Engineer: The target is the BRCT domain of mouse BRCA1-associated RING domain protein 1. Its site combines a partly hydrophobic helical surface with neighbouring loops.

The target sequence is: LLPKLFDGCYFFLGGNFKHHPRDDLLKLIAAAGGKVLSRKPKPDSDVTQTINTVAYHAKPESDQRFCTQYIVYEDLFNCHPERVRQGKVWMAPSTWLISCIMAFELLPLDS

The starting design, a 91-residue minibinder, is: MSAEEREMRLIGGKLFVRSIQKAFKSGELTSPALLKLALSIVRRYKRILTVMEEEFEEEFDDDDFEDREEIKKILKKLNEVEKKLEAAIKQ

Folding the sequences together gives this model.
């Protein structure tokens, strides 16, 4: 029995979601075993630094293995953000989140 | 494929179909670059759901009937969206 897809991962939904309702995204994250942050994670904050989980489904050589916090913003089509990670915190488009679910794979953000 | 994996893919597929249909309705899908990106995602999700549908056809379990019908509905909508995107790209 394998851990759920987002085991070890933390998510914050940032910004406006006019096409991907926040409630639907929250249900998706929960069903996949992810945890939801109540505040936007800042790379330098003590709260962000105290989260030291391992993302079970991350590729062994990916920084996503130990950098496990995601700020999710709405982007339906572009999976390649200009600014991907600061410290333990990723910027990830909502289409990346859905694509992970559809593939049942923690898709890399840094390749 | 586990029942949990199937449930998550159904949720993801429904969410995607809703959002792309809304984007069409609002007129937000007009640039060739956005149309091509949307089309590639539709095709990828169709492949994933087709494999999932084939796995259901090999298992005759009455408890899965609603999930099988939901996959068919999502695929039908994805096919419709694909045709619209292809037409829009051709001009």
């Amino acid at each position: 029995l394998l851990p759920k897809l987002f085991d070890g991962c933390y998510f914050f939904l940032g910004g406006n979601f006019k096409h991907h309702p926040r409630d639907d995204l929250l249900k998706l994250i929960a069903a996949a075993g992810g945890k939801v942050l109540s505040r936007k994670p800042k790379p330098d904050s003590d709260v962000t630094q105290t989260i030291n989980t391992v993302a079970y489904h991350a590729k062994p050589e990916s920084d996503q293995r130990f950098c496990t916090q995601y700020i999710v913003y709405e982007d339906l089509f572009n999976c390649h953000p200009e600014r991907v990670r600061q410290g333990k915190v990723w910027m990830a488009p909502s289409t990346w989140l859905i694509s992970c679910i559809m593939a049942f794979e923690l898709l890399p953000l840094d390749s | 494929m586990s029942a949990e994996e199937r449930e998550m893919r159904l949720i993801g597929g429904k969410l995607f179909v809703r959002s792309i249909q809304k984007a069409f309705k609002s007129g937000e899908l007009t640039s060739p670059a956005l149309l091509k990106l949307a089309l590639s995602i539709v095709r990828r999700y169709k492949r994933i759901l087709t494999v999932m549908e084939e796995e259901f056809e090999e298992e005759f379990d009455d408890d899965d009937f609603e999930d099988r019908e939901e996959i068919k509905k999502i695929l039908k909508k994805l096919n419709e969206v694909e045709k619209k995107l292809e037409a829009a790209i051709k001009q």

Analyst: Nothing here comes from an assay; every structure and every effect on binding is a model's prediction. Each round makes substitutions in the baseline, the best binder so far.

Engineer: Is the binder improved by M8→Y, L15→F and I41→M?

Analyst: It appears not; predicted binding worsens sharply. Originally, binder M8 lies against target A31, A32, I101 and F104, L15 against target H20, D24 and I98, and I41 against target F77. The variant cannot be placed reliably. Two new rings on the binder's first helix may crowd the interface.

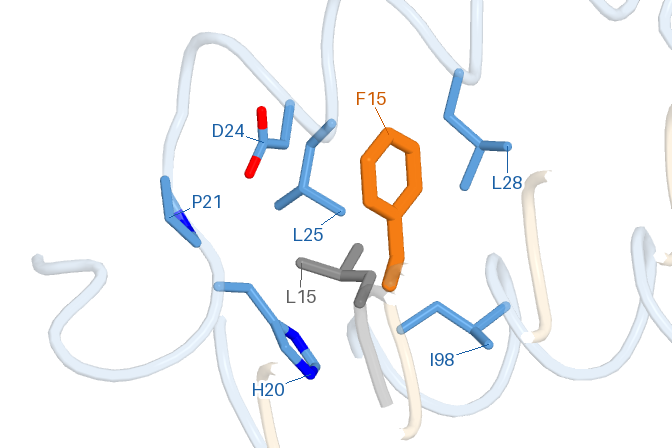
Binder L15→F is shown near target H20, D24, L28 and I98, with the old side chain gray, the new one orange and target residues blue. Throughout, dashed lines are the polar contacts of just the one model drawn; only those that persist from model to model count as bonds in the text.

Engineer: Do G13→M and P32→R weaken or strengthen the association?

Analyst: They weaken it greatly in the prediction, leaving no dependable bound arrangement. Binder G13 only grazes target M102, and P32, in the binder's second helix, has no lasting contact, so the old contacts don't explain the loss.

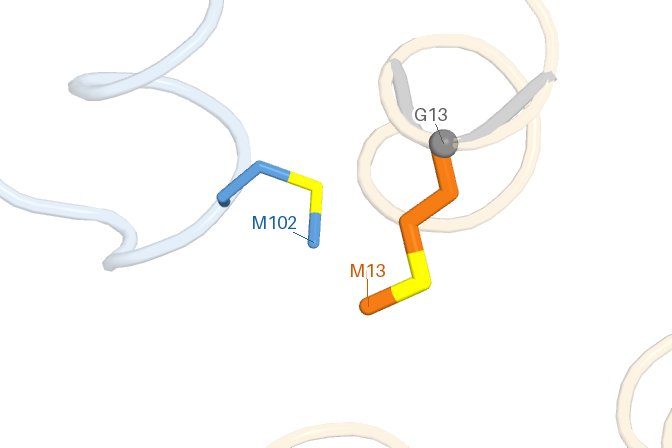
Binder G13→M is shown beside target M102.

Engineer: Would one expect G12→A, L15→I and F24→L to make binding poorer?

Analyst: No, much better binding is expected, and this becomes the baseline. Binder A12 rests on target I101, while I15 keeps the leucine's partners and adds target L28. Binder position 24 stays off the interface. Binder I48 gains target A103, though R18 loses its salt bridge to target D24 and L34 leaves target F77. Alanine plausibly fills a small gap and steadies the helix, but the credit cannot be divided.

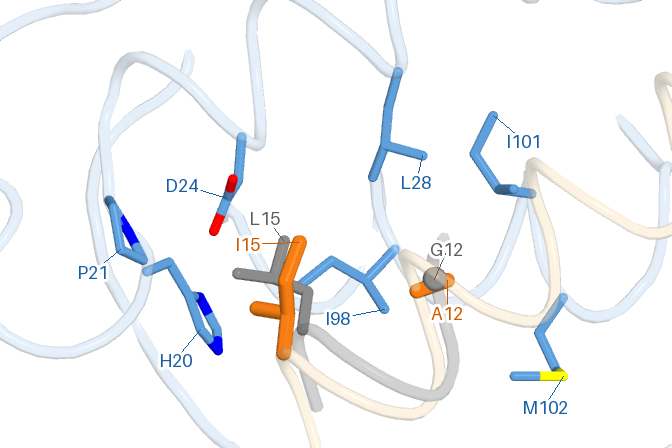
Binder L15→I and G12→A are shown with target H20, D24, L28, I98 and I101.

Engineer: Is E5→Y with A38→I an upgrade or a downgrade?

Analyst: A predicted downgrade. Binder Y5 keeps contact with target F104 and adds backbone hydrogen bonds to target I101 and F104. But I38 scarcely reaches target F77, where alanine sits snugly, and binder I20, L37 and I41 lose that ring, although L34 regains it. The branched side chain may disturb this hydrophobic cluster.

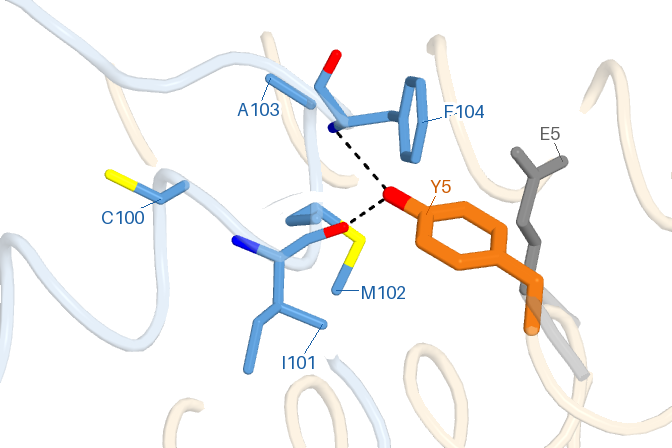
Binder E5→Y is shown near target I101 and F104.

Engineer: Assess whether E5→D and M8→E damage binding.

Analyst: They do; modelled binding suffers badly. Both acids form salt bridges with target K4, but binder position 5 gives up target F104, and position 8 loses target A32 and I101. Exposed charge pairs probably repay little of the lost hydrophobic contact.

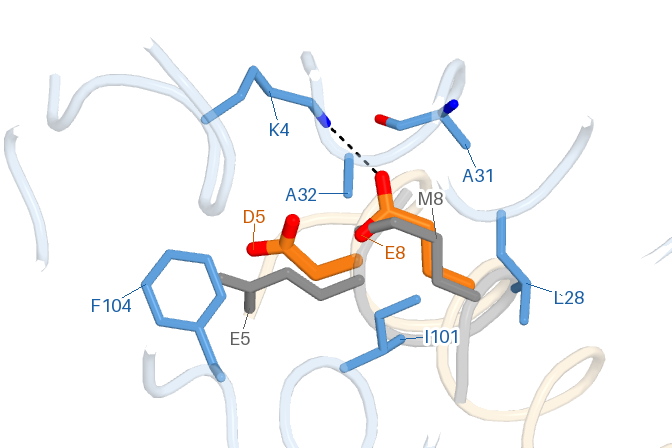
Binder M8→E and E5→D are shown with target K4, A31, I101 and F104.

Engineer: Does the binder lose or gain affinity with K22→E, A23→D and I41→R?

Analyst: It loses a great deal of predicted affinity. Binder position 22 lets go of target H19, although D23 gains a hydrogen bond to it. Binder position 41 moves from target F77 to T95. A charged side chain may be a poor replacement for isoleucine beside that ring.

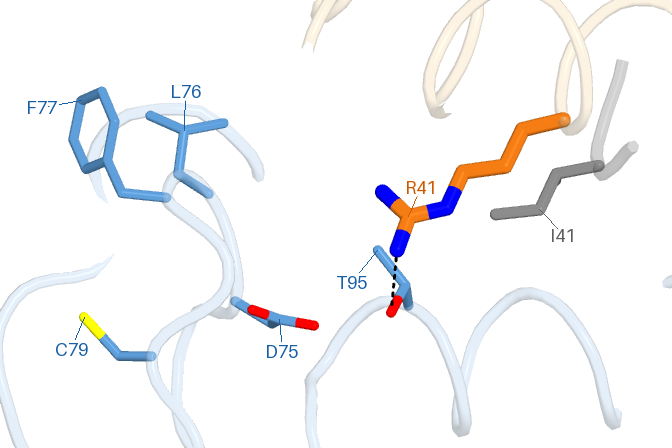
Binder I41→R is shown near target F77 and T95.

Engineer: Do E5→V and S40→A improve the binder?

Analyst: It appears so; predicted binding improves, and both are carried forward. Binder V5 touches target F104 as the glutamate does, and A12 picks up target L28. Binder position 40 has no stable contact either way. Valine may suit the aromatic neighbour better, or alanine may favor the helix.

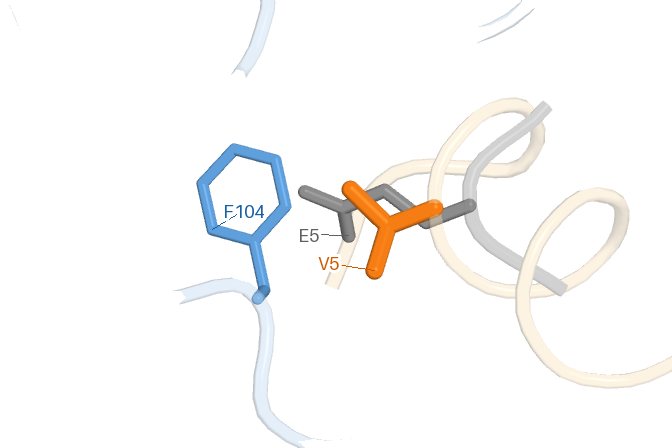
Binder E5→V is shown beside target F104.

Engineer: Is the association weaker or stronger with R9→N, A23→V and L29→E?

Analyst: Far weaker, by prediction, with no trustworthy placement. In the baseline, binder R9 hydrogen-bonds to the backbone of target M102 and A103, A23 skims target H19 and L76, and L29, in the binder's loop, leans on target F77. Asparagine may be too short for those bonds, and glutamate too polar for the ring.

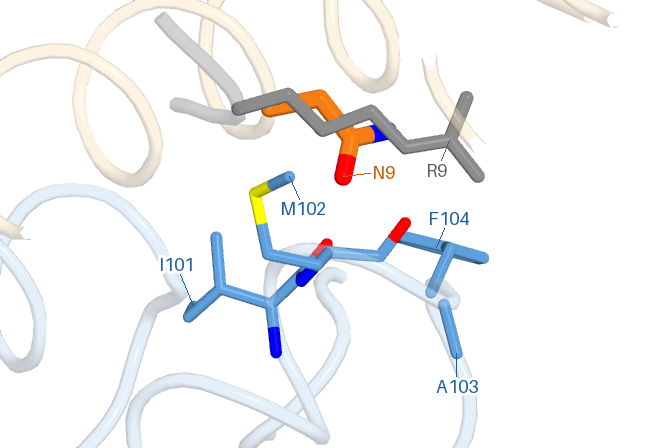
Binder R9→N is shown near target M102 and A103.

Engineer: Should we anticipate weaker binding from R18→I and A38→W?

Analyst: Yes, much weaker binding is expected. Binder position 18 loses its faint contact with target P21 and D24. Binder W38 meets target L76 and T95 instead of F77, which also loses binder I20 and I41 while gaining E28. As with isoleucine, extra bulk at 38 seems to disrupt the cluster.

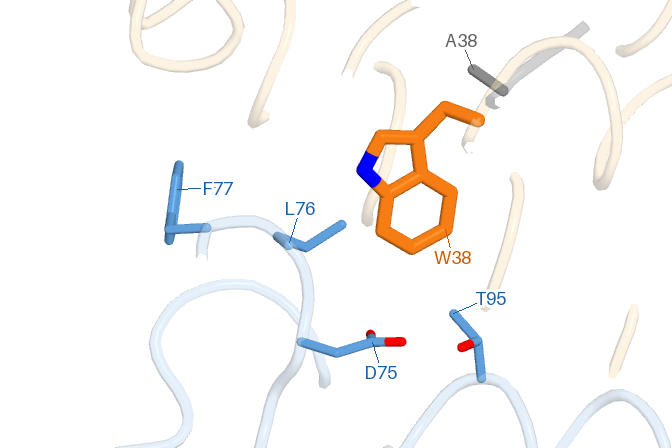
Binder A38→W is shown with target L76, F77 and T95.

Engineer: Are I15→F, L37→F and L49→I an upgrade or a downgrade?

Analyst: A steep predicted downgrade, and the binder's position becomes uncertain. In the baseline, binder I15 fits against target H20, D24 and L28, L37 against target F77, and L49 against target M102. All three remain hydrophobic, which suggests a problem of shape.

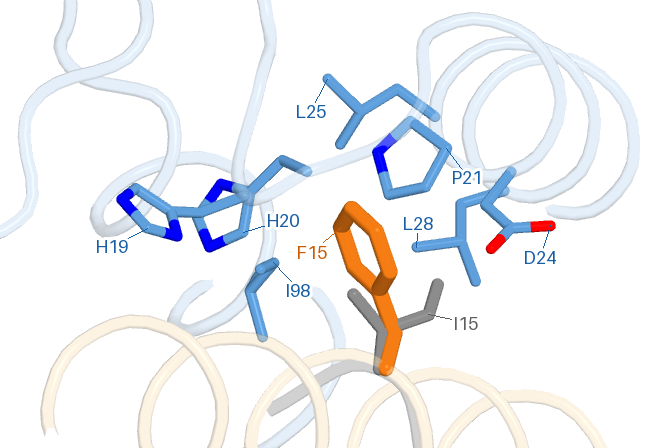
Binder I15→F is shown near target H20, D24 and L28.

Engineer: Do I15→Y and I20→L damage binding?

Analyst: They do, severely, in the model, and no reliable complex emerges. Tyrosine may be too large for the space binder I15 occupies by target H20, D24 and L28. Leucine could also alter how binder position 20 meets target F77.

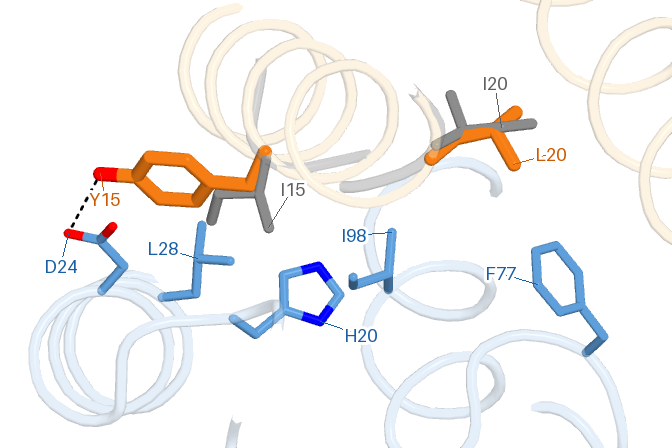
Binder I15→Y and I20→L are shown with target H20, D24, L28 and F77.

Engineer: Is affinity lost or gained with I20→F and R44→Q?

Analyst: Predicted affinity falls a long way. Binder position 20 still contacts target F77, L34 joins it, and position 44 loses only a marginal touch on target S99. These contacts don't account for so large a drop.

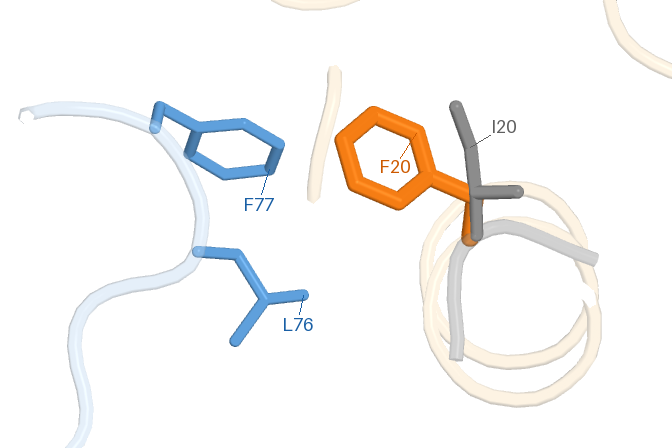
Binder I20→F is shown beside target L76 and F77.

Engineer: Is the binder improved by R9→Y, I15→F and I41→N?

Analyst: It appears not; computed binding is far worse, with no settled placement. The substitutions remove the arginine that bonds to the target backbone, put a ring at binder position 15, and replace a hydrophobic partner of target F77 with an amide. Any of these could contribute.

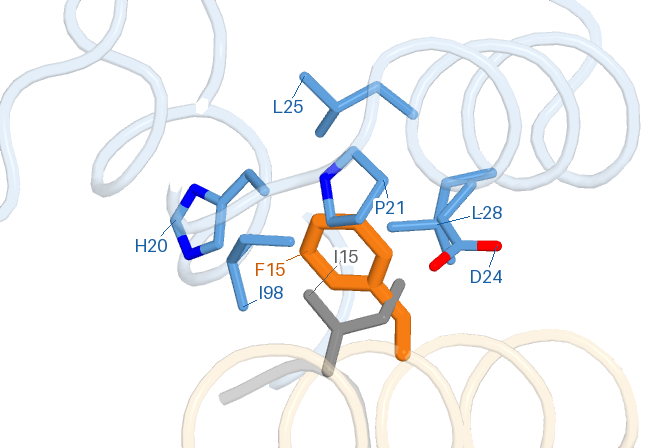
Binder I15→F is shown among target H20, D24, L28 and I98.

Engineer: Do R9→I, S19→Y and E28→L weaken or strengthen the association?

Analyst: They are predicted to weaken it greatly, and the new contacts are unclear. In the baseline, all three positions make hydrogen bonds: R9 to the backbone of target M102 and A103, S19 to target H20, and E28 to target H19. Isoleucine and leucine side chains cannot supply such bonds, which may explain the loss.

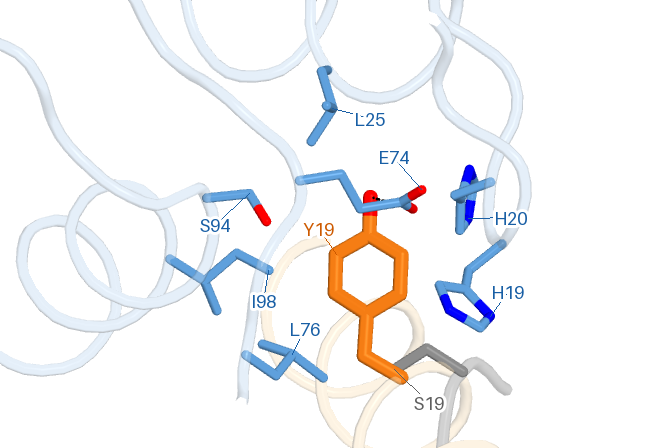
Binder S19→Y is shown near target H19, H20 and L76.

Engineer: Would one expect the M8→A and G13→M variant to bind less well?

Analyst: No, better binding is expected, and it becomes the baseline. Binder A8 keeps only target A31 of the methionine's partners, but M13 settles on target M102, which glycine hardly reaches. Binder R9 gains target I101 as A12 loses it, and I48 leaves target A103. Methionine at 13 is thus acceptable here; its earlier setback may reflect P32→R or the different surrounding sequence.

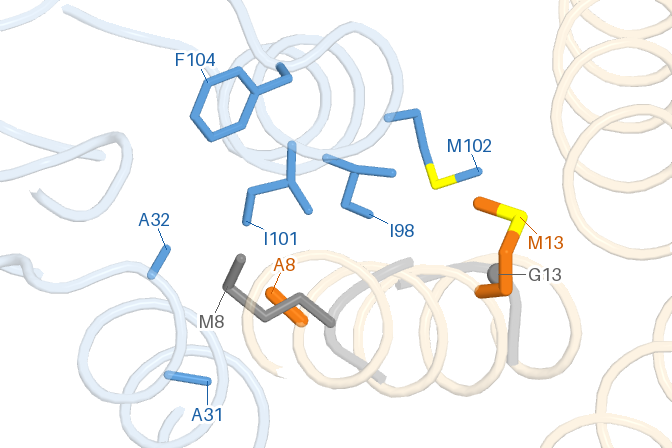
Binder M8→A and G13→M are shown with target A31, I101 and M102.

Engineer: Is K22→A with E28→R an upgrade or a downgrade?

Analyst: A large predicted downgrade. Binder K22 hydrogen-bonds to the backbone of target K18 and lies along target H19, which alanine only brushes. Binder R28 still bonds to that histidine, but the glutamate's salt bridge to target K18 is gone. A positive charge near that lysine is probably unfavorable.

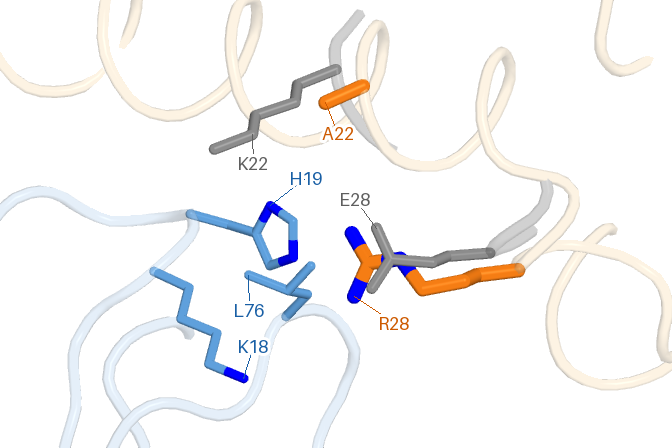
Binder E28→R and K22→A are shown near target K18 and H19.

Engineer: Assess whether K22→N and E28→H damage binding.

Analyst: They do; predicted binding suffers. Binder N22 barely reaches target H19 and H28 holds no steady contact, so the polar links to target K18 and H19 disappear. The loss is milder than in the previous round, perhaps because histidine is mostly uncharged.

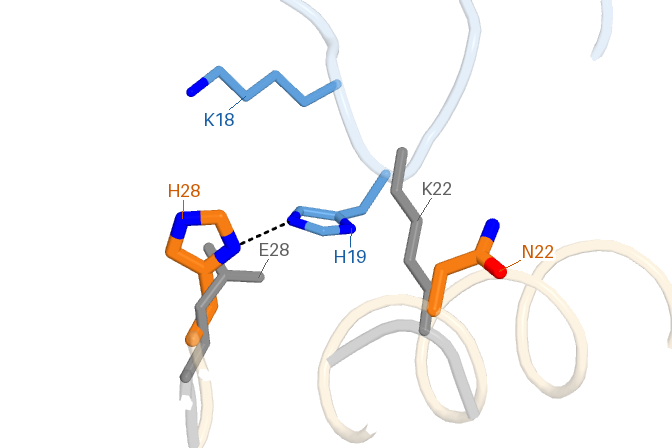
Binder K22→N and E28→H are shown beside target K18 and H19.

Engineer: Does the variant with S19→Y and Y45→F lose or gain affinity?

Analyst: It loses predicted affinity heavily. Binder Y19 spreads over target H19, H20, L76 and F77 but lacks the serine's hydrogen bond to H20. Binder F45 stays against target I98 and M102 but has no hydroxyl to bond with target S99. The added packing apparently fails to replace those bonds.

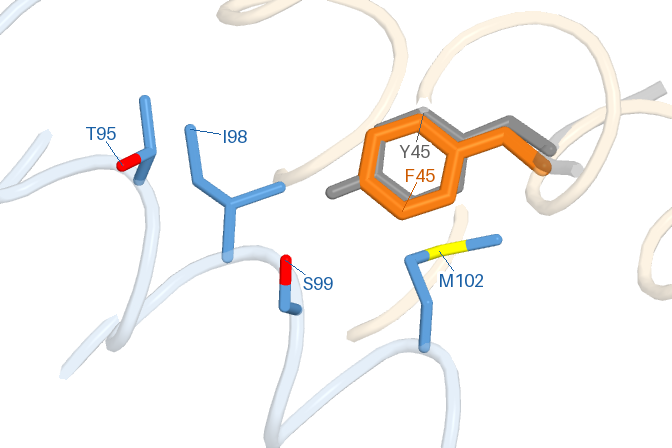
Binder Y45→F is shown with target I98, S99 and M102.

Engineer: Which design comes out best overall?

Analyst: The one carrying E5→V, M8→A, G12→A, G13→M, L15→I, F24→L and S40→A. It is predicted to bind far better than the start, with a confidently modelled interface.

Its sequence is: MSAEVREARLIAMKIFVRSIQKALKSGELTSPALLKLALAIVRRYKRILTVMEEEFEEEFDDDDFEDREEIKKILKKLNEVEKKLEAAIKQ

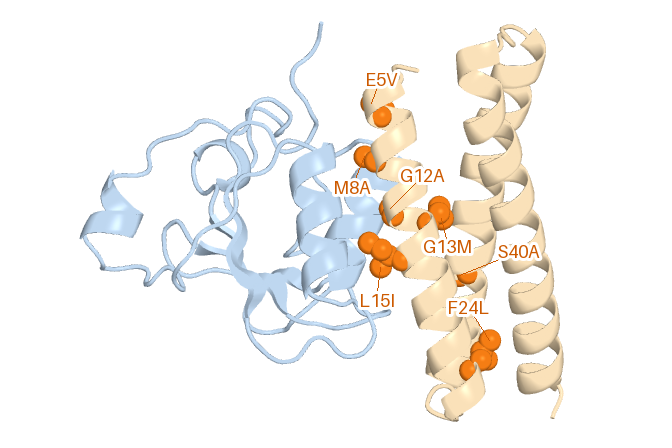
The final complex is shown with the target pale blue, the binder pale orange and side chains that differ from the start as orange spheres.

Engineer: What does this target want from a binder?

Analyst: Since the substitutions come in groups, preferences at single positions are inferences. Against the target's helical surface and adjoining F104, the predictions favor compact nonpolar side chains: binder V5 on target F104, A8 on target A31, and A12 and I15 around target L28. Binder M13, I48 and L49 cover target M102. Target F77 is best enclosed by binder I20, L29, L37 and I41, with a small alanine at 38.

They also favor keeping the polar partners: binder R9 for the target backbone at I101 and M102, S19 for target H20, Y45 for target S99, and K22 and E28 for target K18 and H19. They argue against aromatic rings at binder position 15, bulk at 19 or 38, an acid at 8, polar replacements around target F77, and giving up those hydrogen bonds for extra packing.